The binder covers a patch of β-strands and neighbouring loops on a cyclophilin-like domain-containing protein from Lactobacillales, where aromatic and aliphatic side chains mix with acidic ones.

Target sequence: MICSGCTASSATKDPALNSSTMKNSNSGKHSLEENGEVAVMNIMIEKKPFQIELESNQATKKLIARLPLNLKMNDLHGNEKYAYLLETLPTEIEQVNEIEKGDVMLFGSDCLVLFYQTFSTNYSYTKIGKVKEADQLDFISELEAINVVLTP

Starting design, a 73-residue helical minibinder: NPEERLEELEALYEEGVAILERGPSAEVIAEFEALKAEFSAVGATLPEEDKQIKIELGSELHEMYRSVMDAAQ

This is the structural model for those sequences.
């Protein structure tokens, strides 16, 4: 038999320490739009400035805390640029039925992906955000790699 | 020990290739995602001089994953 090596051996965390933790991202008014702040991250792509409207999730919160980042993103399949991060991010993986130009995704826990074409897919990613004015991204299709600087 | 970390990364790469060669299935995807988490954790411990190797091996795993998923259509 395959041993189920899942031992609940050590809860190394202390969840009871802050049992009454209050989360202010509450659904106080149950606004359809969350009424939260829209987080924006700046992205310089080959000397051209853009902004990314960020998803509200644990991955983006951790990513923002690690800025600034300098990345070399390589092309794959003529529709994405990707880069591996040195450290992992928490994931909230979901199936994405359609990729839109400008979408920014996390593949696995450490591969940041910028899509520059729209296409249908059944791939699974954690959503990070979407580049504003993504129609201005066409110039990267001619490049095998791009230099990217992410800043708050 | 940097040499041990790099050997571990390369072993995880080979394991990832073997998982993906079994073809697209929910089991393969789940095993690959777990393998990828280990690959990423080890890669994060590499010295800067070895970062290019992580990028190259990770890129190959990413491409294989995409190819397996596309073949499932």
């Amino acid at each position: 038999m395959i041993c189920s090596g899942c031992t609940a051996s050590s809860a190394t965390k202390d969840p009871a320490l802050n049992s009454s933790t209050m989360k202010n991202s509450n659904s106080g008014k149950h606004s359809l739009e969350e009424n939260g702040e829209v987080a924006v991250m700046n992205i310089m792509i080959e000397k051209k400035p853009f902004q990314i409207e960020l998803e509200s999730n644990q991955a983006t919160k951790k990513l923002i805390a690690r800025l600034p980042l300098n990345l070399k993103m390589n092309d794959l399949h003529g529709n994405e640029k990707y880069a591996y991060l040195l450290e992992t991010l928490p994931t909230e993986i979901e199936q994405v039925n359609e990729i839109e130009k400008g979408d920014v995704m996390l593949f696995g826990s450490d591969c940041l992906v910028l899509f520059y074409q729209t296409f249908s897919t059944n791939y699974s990613y954690t959503k990070i955000g979407k580049v504003k004015e993504a129609d201005q991204l066409d110039f990267i299709s001619e490049l095998e790699a791009i230099n990217v600087v992410l800043t708050p | 020990n940097p040499e041990e970390r790099l050997e571990e990364l390369e072993a995880l790469y080979e394991e990832g290739v073997a998982i993906l060669e079994r073809g697209p299935s929910a089991e393969v995807i789940a095993e690959f995602e777990a393998l990828k988490a280990e690959f990423s954790a080890v890669g994060a411990t590499l010295p800067e001089e070895d970062k290019q190797i992580k990028i190259e091996l990770g890129s190959e795993l990413h491409e294989m994953y995409r190819s397996v998923m596309d073949a499932a259509q």

All structures and binding effects here are computed judgements about a predicted interface, with nothing measured. Residues belong to the binder unless marked as the target's.

## Design 1: E63L, D70N

Predicted affinity for the E63L/D70N variant goes down. Both mutations remove negative charge from helix 3, but neither this variant nor the start docks reliably, so contacts cannot explain the drop. The start remains the working design.

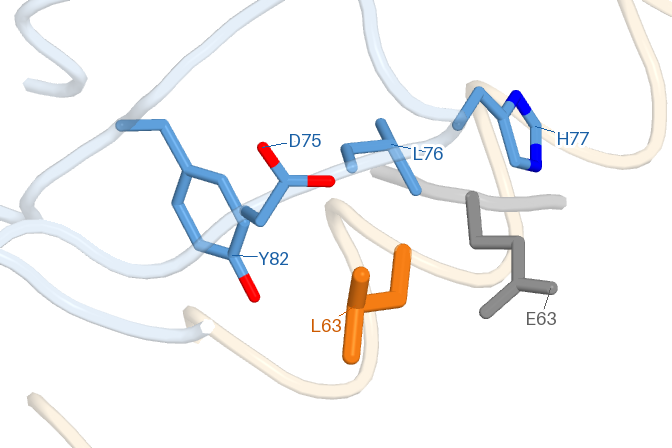
E63L beside target D75, L76, H77 and Y82, with the old side chain gray, the new orange and target residues blue. Dashes in these pictures mark polar contacts in a single prediction; the description keeps to bonds found in a majority of the models.

## Design 2: I55T, Y65P

The sequence containing I55T and Y65P is predicted to bind more loosely. Its placement is uncertain too. Proline may disrupt helix 3, though its effect is inseparable from the threonine's.

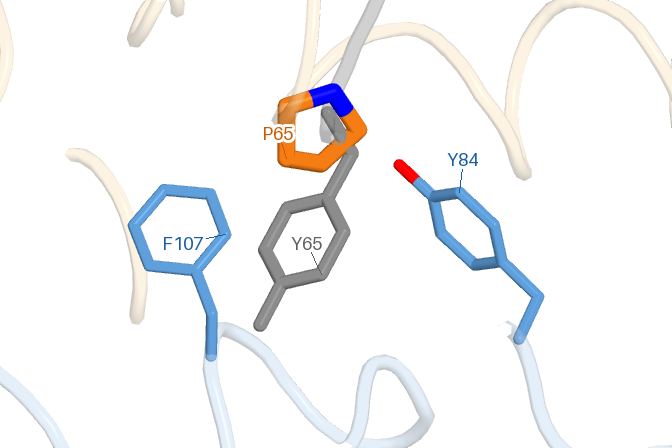
Y65P near target Y84 and F107, with the old binder overlaid on the new pose.

## Design 3: H62Q, M69I

Bottom line on H62Q with M69I: poorer predicted binding. Helix 3 trades a ring for an amide and a flexible side chain for a branched one, with no trustworthy contacts to interpret.

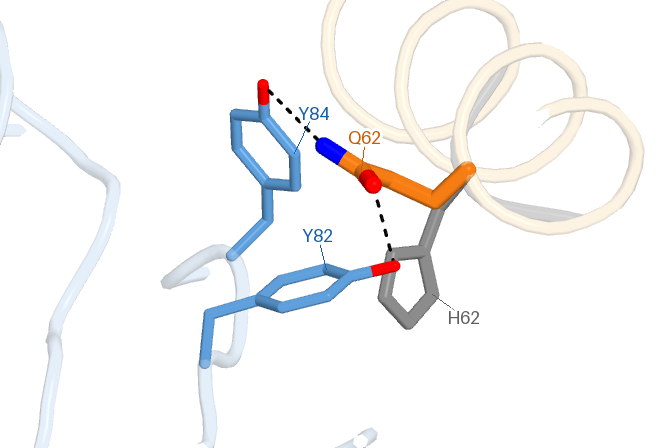
H62Q near target Y82 and Y84, with the old binder overlaid on the new pose.

## Design 4: I55F, S59L, D70T

The I55F/S59L/D70T variant, modelled with the target, is seemingly a weaker binder. Adding this hydrophobic bulk to helix 3 still yields no definite binding mode.

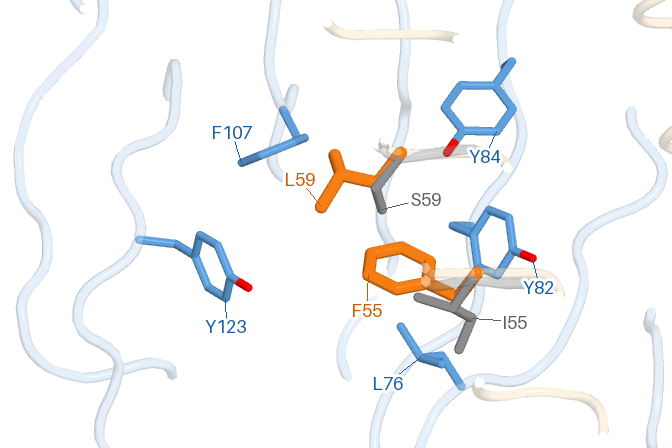
I55F and S59L near target L76, Y82, Y84, F107 and Y123, with the old binder overlaid on the new pose.

## Design 5: D70P

Predicted affinity for D70P stays about the same. Proline may cost little near the end of helix 3, especially without an established interface to lose. The start is retained.

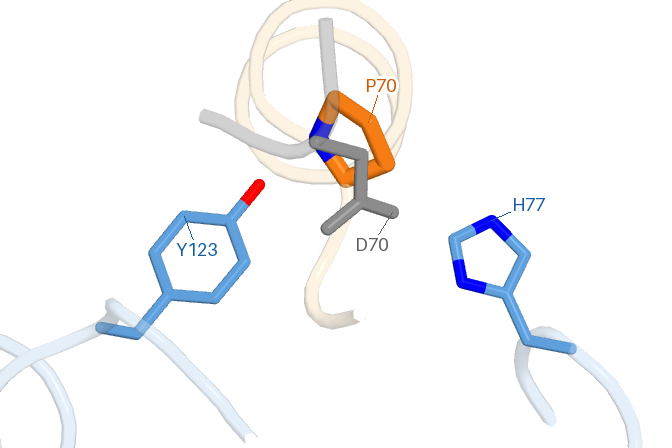
D70P beside target H77 and Y123.

## Design 6: H62Y

The sequence containing H62Y is predicted to bind more tightly. The previously unsettled binder now docks convincingly, with Y62 nestled among target L76, Y82, Y84, F107 and C111 and hydrogen bonding to target E80. Tyrosine plausibly suits this site by offering both a hydrophobic ring and a hydroxyl for the acid. This becomes the working design.

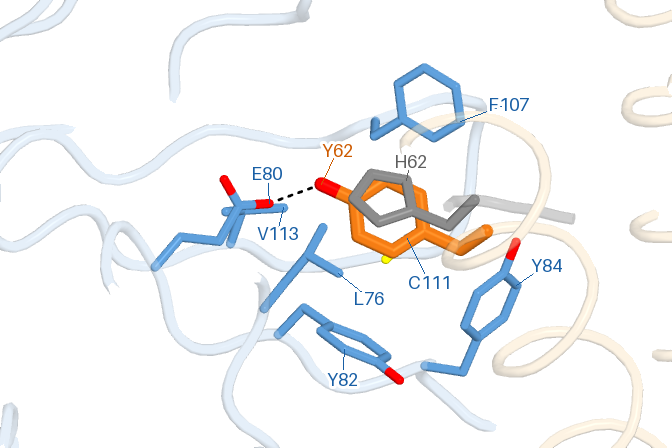
H62Y among target L76, E80, Y82, Y84, F107, C111 and V113.

## Design 7: G58A, E63W

Bottom line on G58A with E63W: improved predicted binding. G58 makes a backbone hydrogen bond to target Y84, whereas alanine rests against that ring and generally stabilizes helices. Position 63 exchanges its hydrogen bond and packing with target Y82 for tryptophan contact with target L76.

Elsewhere, K36 loses its packing against target F107, and K54 its salt bridge to target D110. Either mutation could drive the gain, and both carry forward.

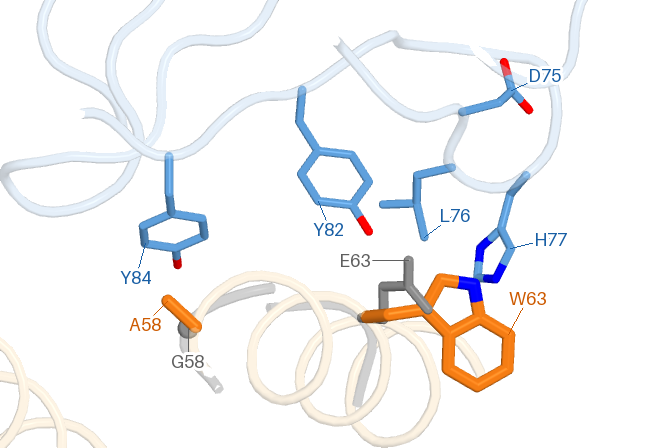
E63W and G58A with target D75, L76, H77, Y82 and Y84.

## Design 8: K51R, Y62W, S67P

Modelled with the target, the K51R/Y62W/S67P variant looks far weaker. In the working design, K51 lies against target L86, Y62 fills its aromatic site and S67 grazes target H77. The variant has no dependable placement. An oversized ring or a proline-distorted helix could be responsible, but neither is isolated here.

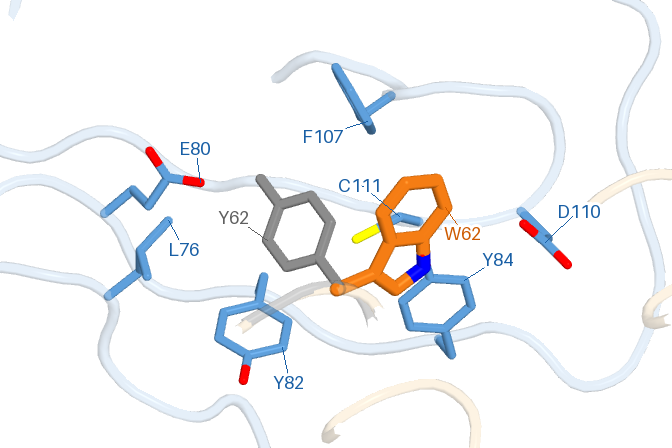
Y62W, overlaid on the earlier design's pose, with target L76, E80, Y82, Y84, F107, D110 and C111.

## Design 9: D70L

Predicted affinity for D70L falls sharply. D70 sits against target H77 and hydrogen bonds to both it and target Y123. Leucine's side chain cannot hydrogen bond, and docking becomes uncertain, suggesting that polar contacts secure this end of the docked helix.

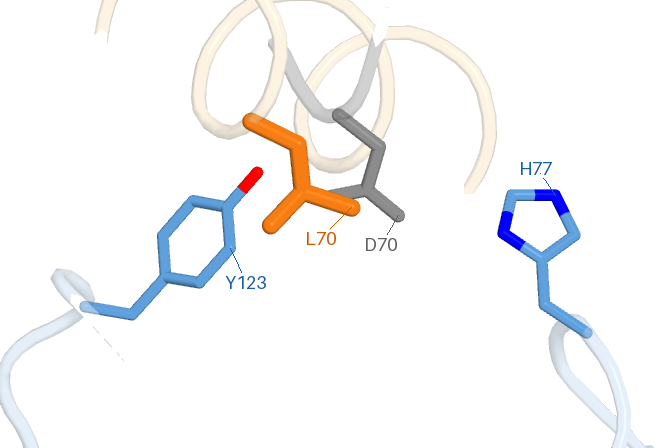
D70L, overlaid on the earlier design's pose, with target H77 and Y123.

## Design 10: W63E

The sequence containing W63E is expected to bind much more loosely. Restoring glutamate removes the tryptophan that leans on target L76, and no reliable pose remains. That hydrophobic contact appears important in this background, so W63 stays.

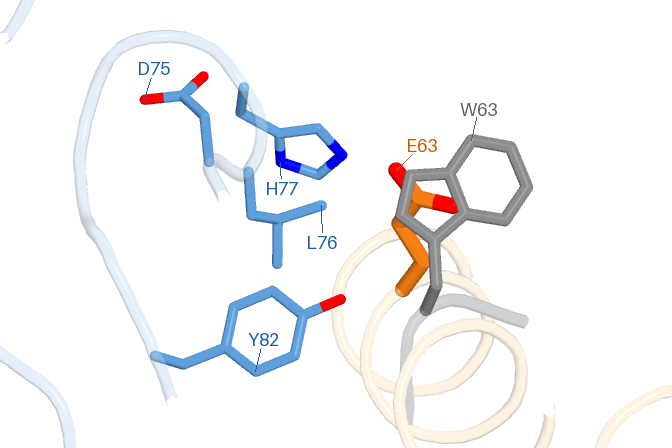
W63E beside target D75, L76, H77 and Y82.

## Design 11: I55V

Bottom line on I55V: better computed binding. Valine keeps isoleucine's contacts with target Y84 and L86, while K51 gains a salt bridge to target E87. The smaller side chain may let this part of helix 3 settle against the loop. V55 joins the working design.

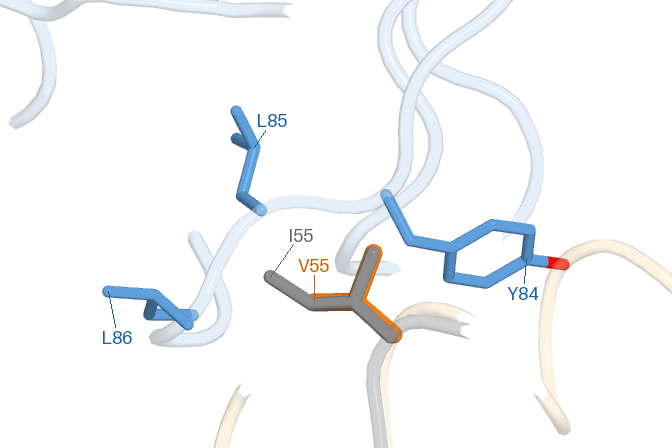
I55V beside target Y84, L85 and L86.

## Design 12: A58T

The modelled A58T variant is seemingly a far weaker binder. Threonine still touches target Y84, but V55 no longer does. K51 also loses its bridge to target E87, and K54 its hydrogen bond to the target L85 backbone. The branched side chain probably wedges the helix away, and alanine is retained.

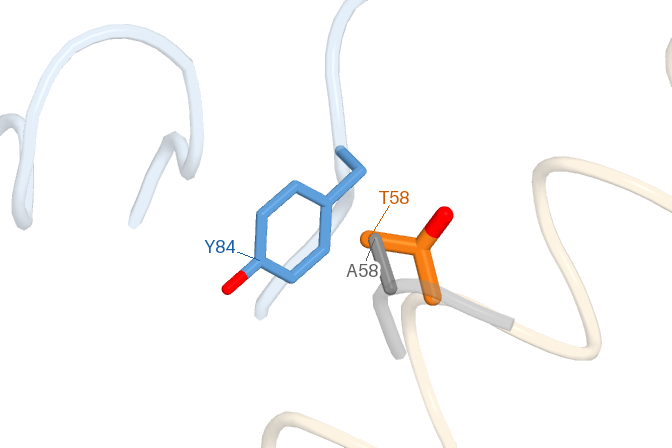
A58T beside target Y84.

## Design 13: K36M

Predicted affinity for K36M goes up. On helix 2, lysine only brushes target Y84 and F107, while methionine settles against target Y84. An uncharged, flexible side chain likely suits this aromatic surface better. M36 is kept, although K54 loses a hydrogen bond to the target L86 backbone and Y62 loses its packing with target L76.

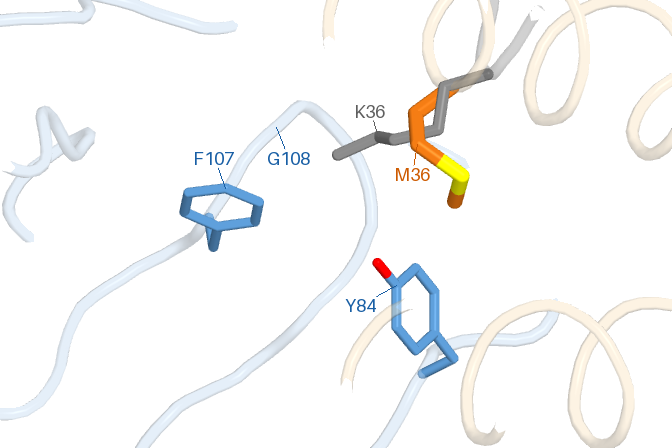
K36M beside target Y84, F107 and G108.

## Design 14: E7A, I29K, W63E

The sequence containing E7A, I29K and W63E is predicted to bind more tightly. Position 7 on helix 1 makes no lasting target contact either way. On helix 2, K29 skims target N122 and Y123, where isoleucine has no consistent contact. Position 63 leaves target L76 to lie against and hydrogen bond with target Y82.

Packing also appears between E33 and target F107, S59 and target Y82, and Y62 and target L76. Hydrogen bonds from the S59 backbone to target Y82 and from S67 to target H77 disappear. Since W63E alone fares badly in design 10, its effect seems to depend on context, whether the accompanying mutations or the intervening I55V and K36M. All three mutations carry forward.

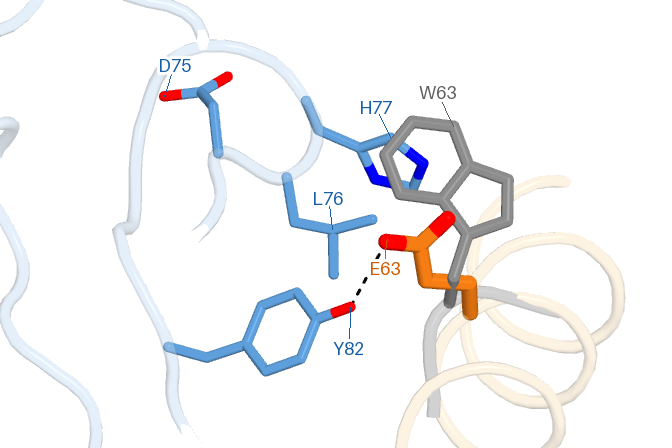
W63E with target D75, L76, H77 and Y82.

## Design 15: Y62W

Bottom line on Y62W alone: much poorer predicted binding. Tyrosine's extensive packing and hydrogen bond to target E80 give way to an uncertain pose. Tryptophan is presumably the wrong shape for this site, and it lacks the hydroxyl.

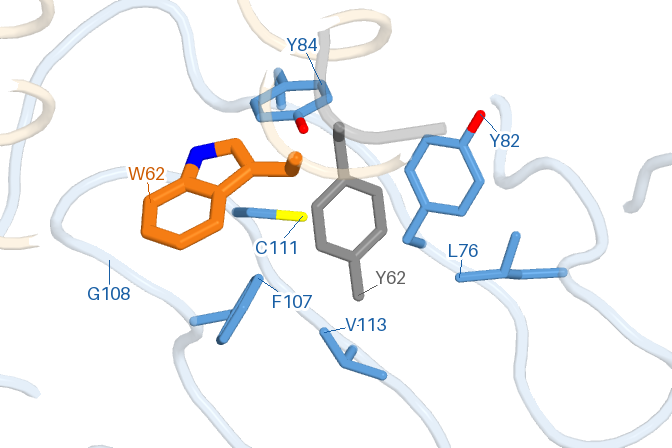
Y62W among target L76, Y82, Y84, F107, G108, C111 and V113.

## Design 16: E48H, A58G, S59A

In the modelled complex, the E48H/A58G/S59A variant appears far weaker. E48H removes a negative charge near target E87 and leaves histidine grazing target L86. A59 preserves serine's contact with target Y82, but G58 hardly reaches target Y84.

Y62 swaps target Y84 for target V113, E33 leaves target F107, and E63 loses its hydrogen bond to target Y82. New hydrogen bonds from K54 to the target L86 backbone and from S67 to target H77 apparently cannot compensate. Losing the A58 methyl is a plausible but unproven cause.

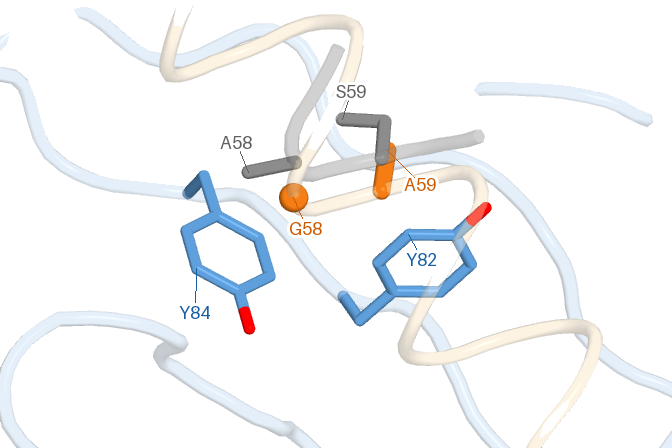
S59A and A58G beside target Y82 and Y84.

## Design 17: A58V, R66M

Predicted affinity for A58V with R66M drops steeply, and the binder has no clear placement. Valine may crowd target Y84 where alanine fits. R66 lies against target L76 and Y123 and forms a salt bridge to target E80, which methionine cannot replace. Either change could explain the loss.

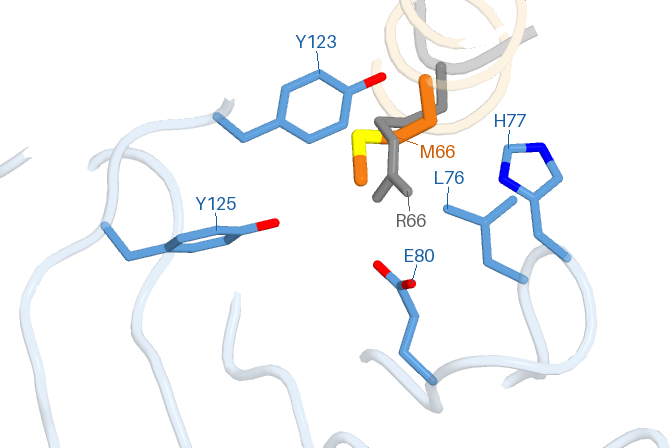
R66M among target L76, H77, E80, Y123 and Y125.

## What this target wants

Design 14 is the best overall, with far better predicted binding than the start. It carries E7A, I29K, K36M, I55V, G58A and H62Y.

Final sequence: NPEERLAELEALYEEGVAILERGPSAEVKAEFEALMAEFSAVGATLPEEDKQIKVELASELYEMYRSVMDAAQ

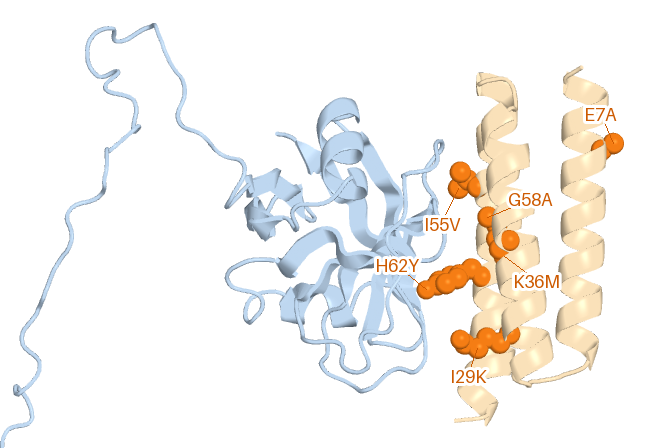
The final complex, with the target pale blue, the binder pale orange and side chains that differ from the start as orange spheres.

The predictions favor an interface carried by helix 3 and centred on tyrosine at 62, which sits among the target's aromatics and reaches target E80. Over target Y84 they favor compact side chains, V55 and A58, supported by nonpolar M36 from helix 2. Y65 and M69 add packing against target Y123.

Polar contacts frame this core in the model. K51, K54 and R66 pair with target E87, D110 and E80 respectively, S40 hydrogen bonds to target D110, and D70 does so with target H77 and Y123. Position 63 can take tryptophan or glutamate, depending on the surrounding sequence.

The predictions argue most directly against tryptophan at 62, threonine at 58 and leucine at 70. Glycine or valine at 58, proline at 65 or 67, and losing R66 also look unfavorable, though that evidence comes only from combined mutations.